Researcher: The target is a bacterial HTH hxlR-type domain-containing protein.

Target sequence: MEEKKSKKVSVKFMVEDIIGCKWSISILDLLNHGICRPGAMRREIDGLTTKVLNERLKKLLRYKIVIKHEYDEVPPRVEYKFTEFGTKFLRIVNEIQALQLEINPKEE

Starting nanobody, numbered sequentially: QLQLVESGGGLVQAGGSMRLSCAASGSISNSKMGWHRQAPGKQRELVAAILIESTKYDDSVKGRFTISRDNTKNTVYLQMNSLKVEDTAVYYCARLALSFNRATYWGQGTQVTVSS

The two are predicted to dock like this:
Amino acid sequence: MEEKKSKKVSVKFMVEDIIGCKWSISILDLLNHGICRPGAMRREIDGLTTKVLNERLKKLLRYKIVIKHEYDEVPPRVEYKFTEFGTKFLRIVNEIQALQLEINPKEE
Amino acid sequence: QLQLVESGGGLVQAGGSMRLSCAASGSISNSKMGWHRQAPGKQRELVAAILIESTKYDDSVKGRFTISRDNTKNTVYLQMNSLKVEDTAVYYCARLALSFNRATYWGQGTQVTVSS
């Protein structure tokens, strides 16, 4: 059996890909504020569908920005949490948002 | 969770100064933090916010109040100078959403009373 080689994707590409997707920064923000369950995330963002949320979370999983925890409950409880890499990646997002704060546009 | 505990409030004469502190139970280095205030009969309003080193102030306090933080102590400060009677309120420390003007964690509040 051939050993599976790891894929390497540049951080520049990750930033471009994530920022270009609607809701991705908002989802990262919810995680940063302790809102870790998909159902709770969806309720916080008007217009976010379950399908789009799942697509965004799958991308964050693929980039190893987050990990998924499943708990044996009825109904099953699913939570997402930052990896160590994901926490460092969030600093880039925070710098973008900090610049936004400085230029004093409409707050979002 | 994150717990936020405000301190430093009290009674002060108009024209005076006061420094509020907000101790967080965990790291705030990746967080947008803010101070809100609520005067009797009024809605809670944002006074100041900080993310990294970037700050924003309500127009009513600009030039008089300074928000800052010390990430090594997980503490946010609000330096209030040239206090006015209309600054009288309960002041709340908050952890704010990056993309929403909404706090996800609140402190218990500290009373600031400015007497003439």

Modeller: All structures and binding outcomes here are computational estimates, not measurements.

Researcher: As a first step, do Asn30Gly and Lys56Pro in the binder strengthen or weaken the complex?

Modeller: Neither, by prediction, so the start remains the working design. In CDR1, Asn30 makes backbone hydrogen bonds to target Asn32 and Asn94 and touches Leu90, while glycine has no steady partner. In CDR2, proline trades lysine's contacts with target Leu101 and Asn104 for His33. The binder sits differently, so the tie need not mean the old contacts are dispensable.

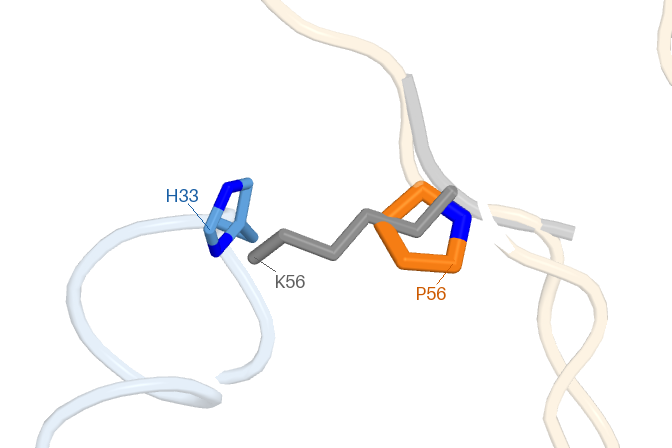
Lys56Pro near target His33, with the old binder laid onto the new pose, the old side chain gray, the new orange and the target blue. The close-ups each come from a single predicted structure, whose polar contacts are dashed; the text follows the consensus of the predictions, so the two can differ.

Researcher: Can the Leu51Asp variant out-bind the working design?

Modeller: No, it is predicted to fall short. Leu51 in CDR2 rests against Gln97 and Ala98 on a target helix. The variant cannot be placed reliably, perhaps because burying a charge there is costly.

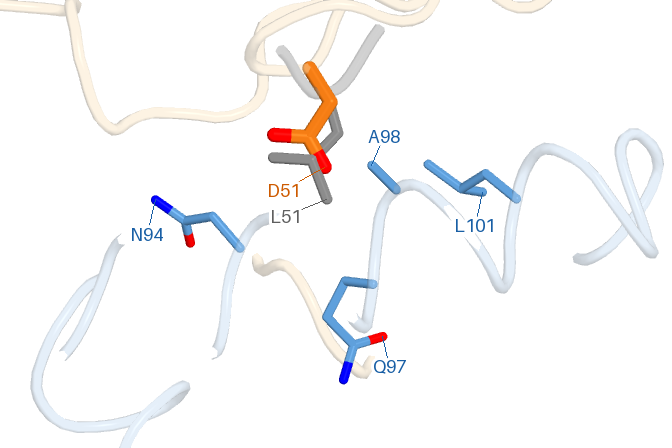
Leu51Asp with target Asn94, Gln97, Ala98 and Leu101.

Researcher: Do Asn30Tyr and Ala97Ser compromise binding?

Modeller: Yes, predicted binding drops. Asn30 lies against target Asn32, Leu90 and Asn94, while Ala97 in CDR3 only grazes target Asp29 and His33. Tyrosine may be too bulky, but the variant's placement is uncertain and neither replacement is isolated.

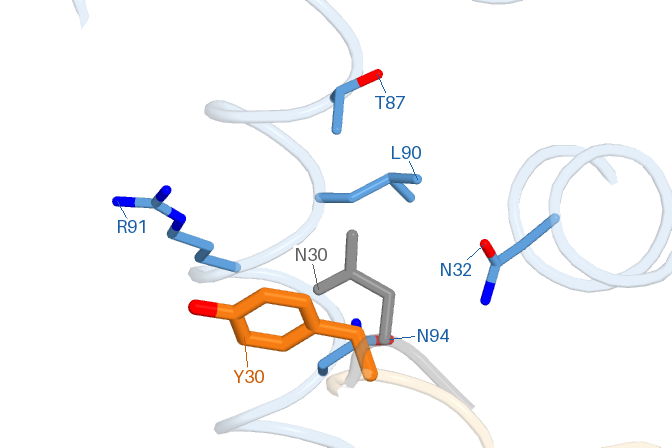
Asn30Tyr with target Asn32, Leu90, Arg91 and Asn94.

Researcher: Can you tell me whether Ser54Tyr with Leu96Thr damages the interface?

Modeller: Yes, binding is expected to suffer. The small Ser54 in CDR2 hydrogen-bonds to target Glu102 and the backbone of Ala98, and Leu96 in CDR3 has a backbone hydrogen bond to target His33. No dependable pose emerges for the pair. A ring may not fit the serine's niche, though threonine could also contribute.

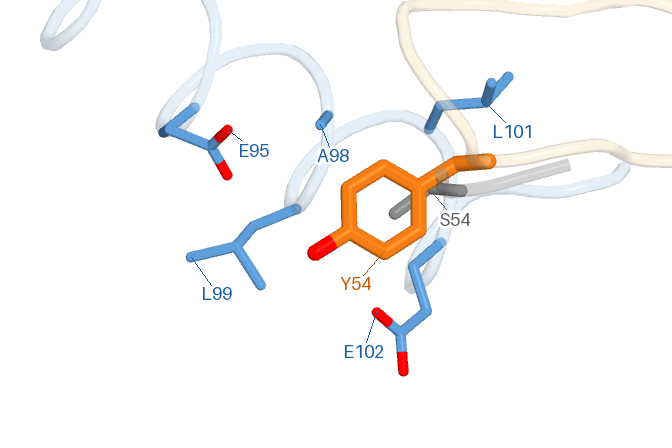
Ser54Tyr with target Ala98, Leu101 and Glu102.

Researcher: Does Lys56Tyr do anything to binding at all?

Modeller: Yes, it weakens it in the model. Lysine lies along target Leu101 and hydrogen-bonds to Asn104. A rigid ring may be unable to do both, but the variant has no trustworthy pose to confirm that.

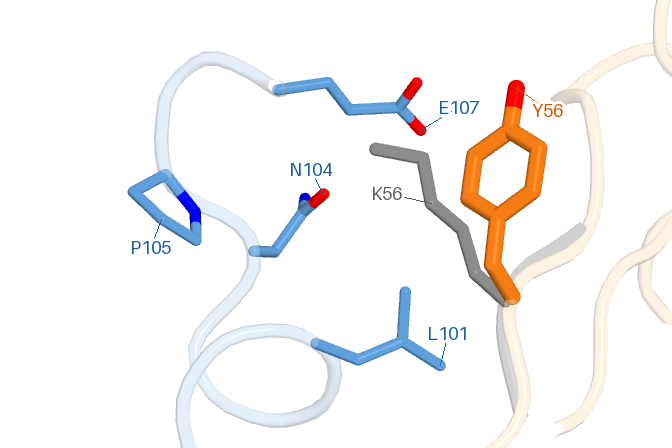
Lys56Tyr laid onto the earlier pose, with target Leu101, Asn104, Pro105 and Glu107.

Researcher: Do Ile52Leu and Tyr105Trp strengthen or weaken the complex?

Modeller: They strengthen the predicted complex, and both enter the working design. In CDR2, Leu52 keeps isoleucine's contacts with target Asn94 and Glu95 and adds Ala98. In CDR3, the larger Trp105 reaches target Ile35 as well as His33. The pose shifts, bringing binder Leu98 against target Ile25 and costing binder Arg95 its hydrogen bond to the target's Asn32 backbone. Broader packing may explain the gain, but neither replacement can claim it alone.

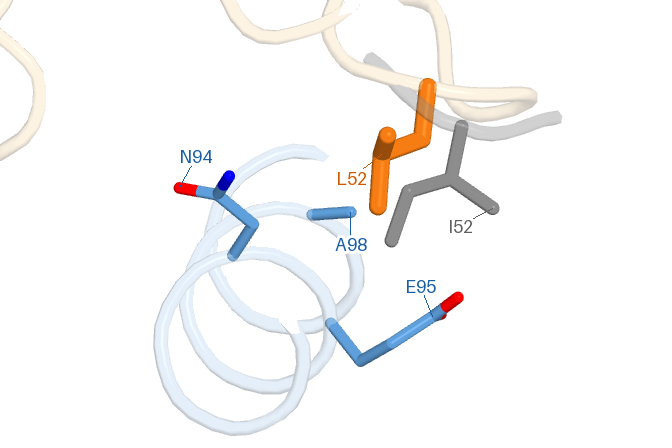
Ile52Leu with target Asn94, Glu95 and Ala98.

Researcher: Can Leu51Val out-bind this new working design?

Modeller: No, it is predicted to fall far short, with no reliable pose. Valine is hydrophobic too, but shorter and branched nearer the backbone, so it may miss leucine's fit against target Gln97 and Ala98.

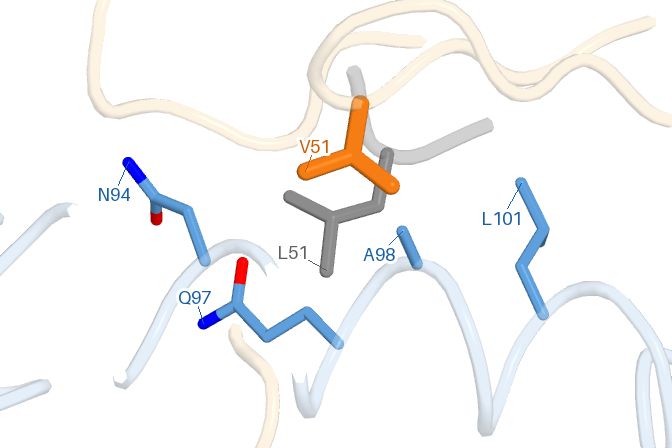
Leu51Val with target Asn94, Gln97, Ala98 and Leu101.

Researcher: Does Leu96Arg compromise binding?

Modeller: Yes, by prediction it does. Leucine only brushes target Asp29, whereas arginine reaches target Glu108. Binder Lys56 gains target Pro105 but loses its hydrogen bond to Asn104, and binder Leu98 leaves target Ile25. Those losses may outweigh the new contacts.

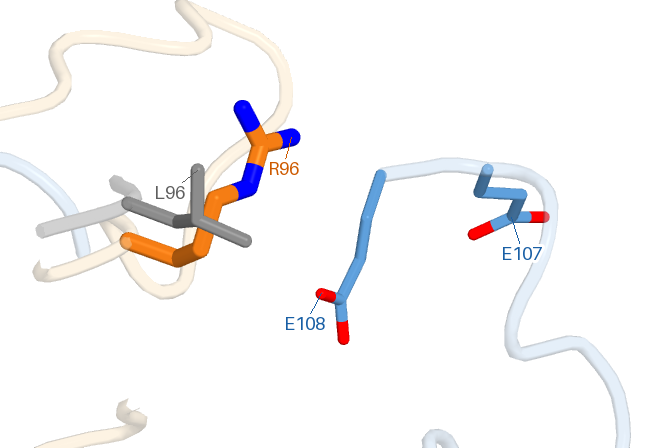
Leu96Arg with target Glu107 and Glu108.

Researcher: Can you say whether Leu52Phe damages the interface?

Modeller: Yes, modelled binding suffers badly. Leucine fits against target Asn94, Glu95 and Ala98, while the variant finds no convincing placement. The larger, stiffer ring probably crowds that helix.

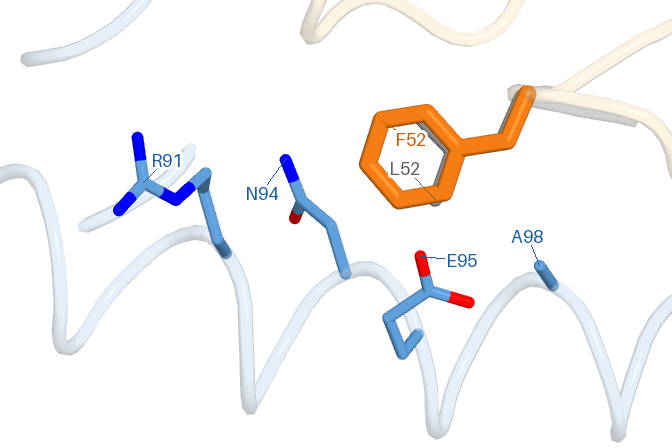
Leu52Phe with target Arg91, Asn94, Glu95 and Ala98.

Researcher: Do Ser99Asn and Trp105Tyr do anything to binding?

Modeller: Yes, they strengthen predicted binding, and both are carried forward. Ser99 in CDR3 only skims target Ile25, Ser26 and Gln97, while the longer asparagine rests on Ile25 and hydrogen-bonds to Ser26. Position 105 returns to tyrosine and loses steady contact with target His33 and Ile35. The new hydrogen bond could help, but this step does not separate the two replacements.

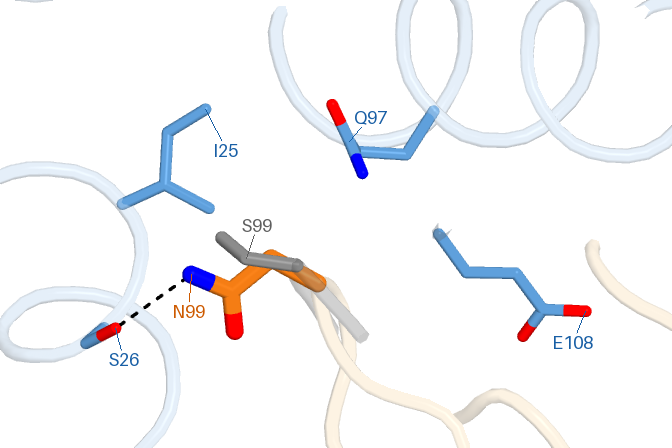
Ser99Asn with target Ile25, Ser26, Gln97 and Glu108.

Researcher: Does Leu96Ile strengthen or weaken the complex?

Modeller: It weakens the computed complex. Neither residue steadily touches the target, yet two hydrogen bonds vanish: binder Leu98 to target Gln97, and binder Asn99 to target Ser26. Position 96 may matter indirectly, by shaping CDR3.

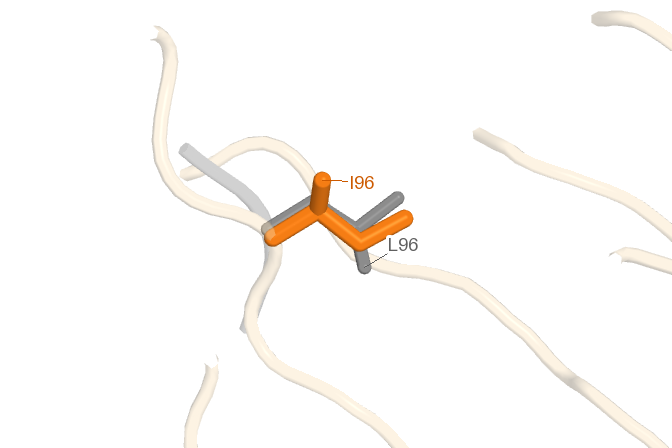
Leu96Ile, with no target residue close enough to draw.

Researcher: Can Ser54Asn with Leu98Gly out-bind the working design?

Modeller: No, the pair falls far short in the predictions and has no credible pose. Ser54 loses its compact hydroxyl beside target Ala98 and Glu102. Leu98 lies against target Ile25, Asp29 and Gln97, with backbone hydrogen bonds to the latter two, and glycine removes that side chain and may loosen the loop. Either change could be responsible.

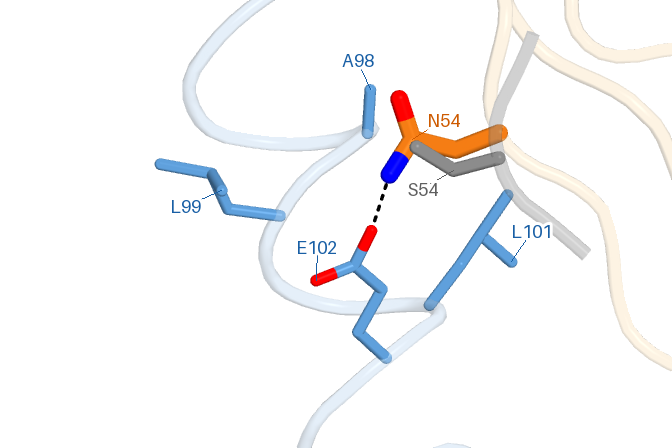
Ser54Asn with target Ala98, Leu99, Leu101 and Glu102.

Researcher: Do Leu51Ile and Thr104Asn compromise binding?

Modeller: Yes, binding is predicted to weaken. Isoleucine keeps target Gln97 and Ala98 and adds Asn94 and Leu101. Position 104 in CDR3 stays peripheral, brushing target Asp29 as well as His33. These contacts do not explain the loss.

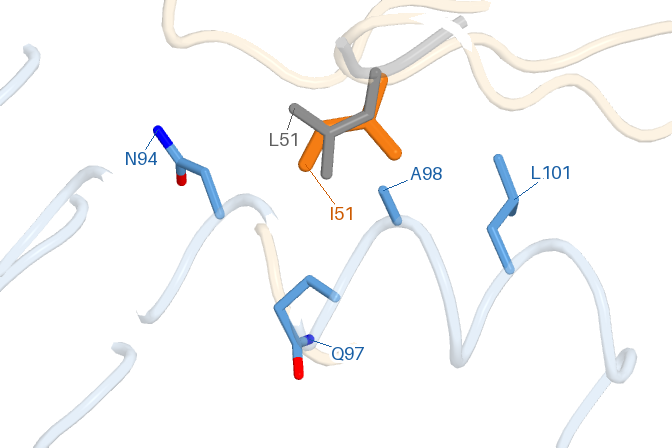
Leu51Ile with target Asn94, Gln97, Ala98 and Leu101.

Researcher: Would you be able to tell me whether Arg95Ser damages the interface?

Modeller: Yes, binding is expected to suffer. Arg95 in CDR3 both hydrogen-bonds to target His33 and lies against it. Serine keeps a hydrogen bond but loses the packing, which suggests that the bond alone is not enough.

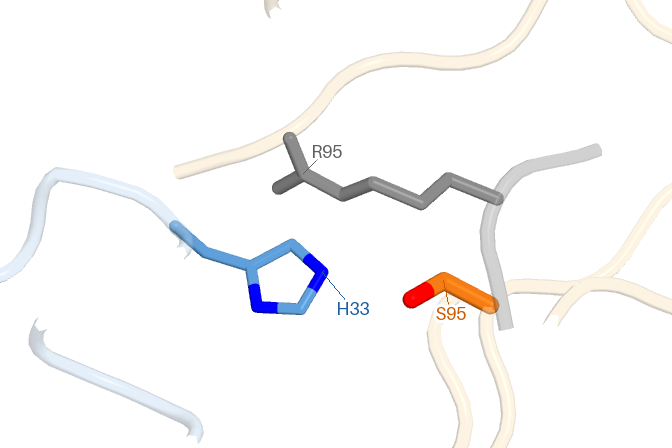
Arg95Ser with target His33.

Researcher: Do Ala49Trp and Leu51Tyr affect binding at all?

Modeller: Yes, they greatly weaken it in the model. Ala49 in CDR2 meets target Leu101, beside Leu51 on target Gln97 and Ala98. Two large rings probably overfill this space, though their placement is unresolved and their effects cannot be separated.

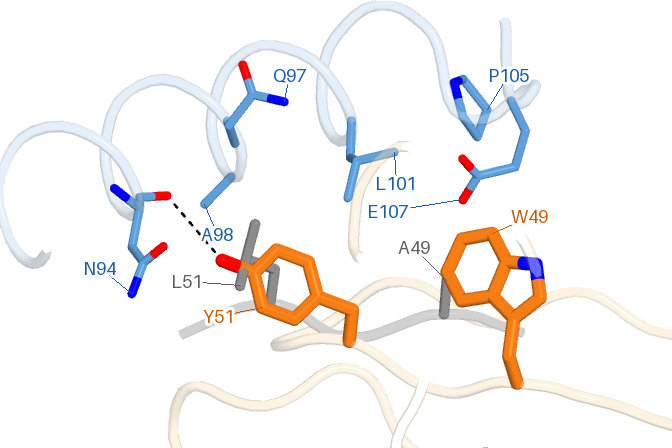
Leu51Tyr and Ala49Trp with target Gln97, Ala98, Leu101 and Pro105.

Researcher: Do Asn30Thr and Arg95Leu strengthen or weaken the complex?

Modeller: They weaken it, by prediction. Threonine keeps the backbone hydrogen bond to target Asn32 and adds another bond to it. Leucine still touches target His33 but loses arginine's hydrogen bond. Together with the serine variant, this hints that position 95 benefits from both length and polarity, although threonine may share the blame.

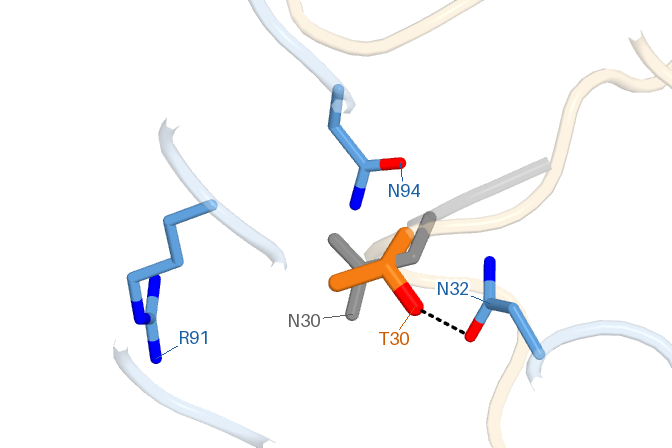
Asn30Thr with target Asn32, Arg91 and Asn94.

Researcher: Can Asn99Tyr out-bind the working design?

Modeller: No, its predicted binding falls far short. Tyrosine spreads over target Ile25, Ser26, Asp29 and Gln97, hydrogen-bonding to the last two instead of Ser26, and binder Phe100 gains target Asp29 and Leu30. However, binder Ala49 leaves target Leu101, and binder Leu98 loses target Ile25 and its backbone bond to Gln97. The ring seems to gain contacts by displacing more useful ones.

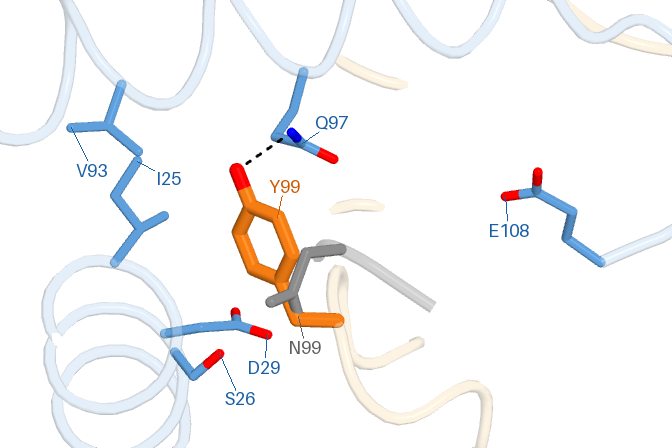
Asn99Tyr with target Ile25, Ser26, Asp29 and Gln97.

Researcher: Does Phe100Asn compromise binding?

Modeller: No, it is a predicted improvement and joins the working design. Phe100 in CDR3 hardly reaches target Ser26, and asparagine only grazes target Glu107 and Glu108. Such faint contacts explain little, though a small polar residue may suit this spot better than a poorly packed ring.

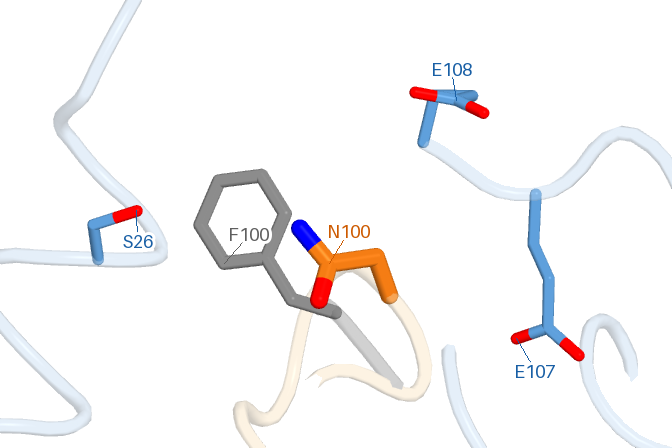
Phe100Asn with target Ser26, Glu107 and Glu108.

Researcher: Can you tell me whether Ala49Arg damages the interface?

Modeller: Yes, computed binding suffers severely. Alanine's methyl group sits against target Leu101, and the variant cannot be positioned with confidence. A long, charged side chain probably fits poorly against that hydrophobic residue.

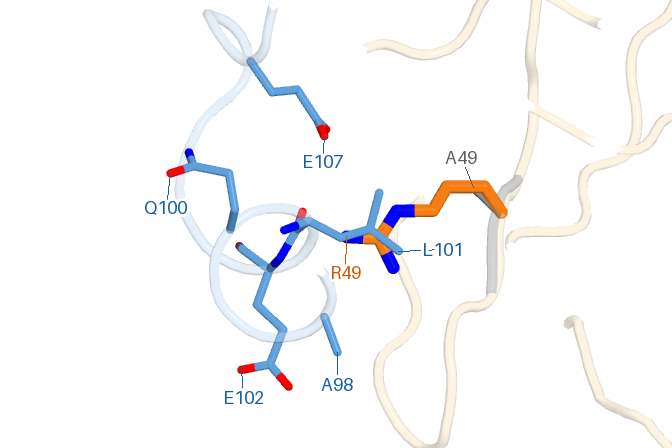
Ala49Arg laid onto the earlier pose, with target Ala98, Leu101, Glu102 and Glu107.

Researcher: Which design is best overall?

Modeller: The one carrying Ile52Leu, Ser99Asn and Phe100Asn. It is predicted to bind far better than the start, with moderate confidence in its modelled interface.

Its sequence is: QLQLVESGGGLVQAGGSMRLSCAASGSISNSKMGWHRQAPGKQRELVAAILLESTKYDDSVKGRFTISRDNTKNTVYLQMNSLKVEDTAVYYCARLALNNNRATYWGQGTQVTVSS

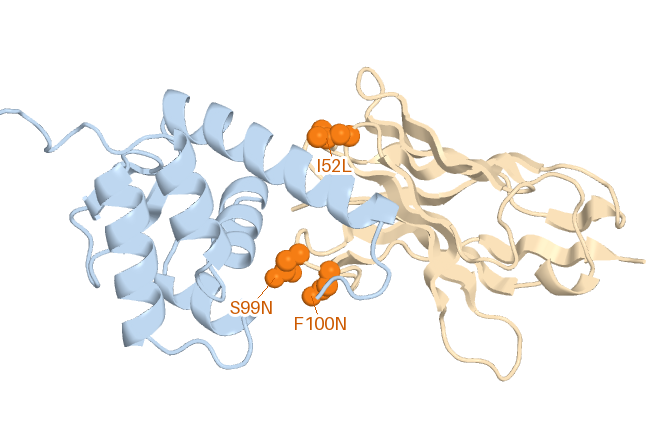
The final complex, with the target pale blue, the binder pale orange and side chains that differ from the start as orange spheres.

Researcher: What does this target want from a binder?

Modeller: The predictions favor a close CDR2 fit along the target helix from Asn94 to Glu102. That means a small Ala49 against target Leu101, leucines at 51 and 52 around target Ala98, and a compact hydrogen-bonding Ser54 at target Glu102, though serine's evidence comes only from paired replacements. At binder position 56, flexible lysine does better than tyrosine.

In CDR3, they favor the long, polar Arg95 against target His33, Leu98 spanning target Ile25, Asp29 and Gln97, and a modest amide at 99 bonding to target Ser26. Leucine at 96 and asparagine at 100 are preferred despite little direct contact.

They argue against bulk or charge at binder position 49, a shorter or charged residue at 51, and aromatic rings at 52 or 99. Extra contacts tend not to improve predicted binding when they disturb the hold of binder Leu98.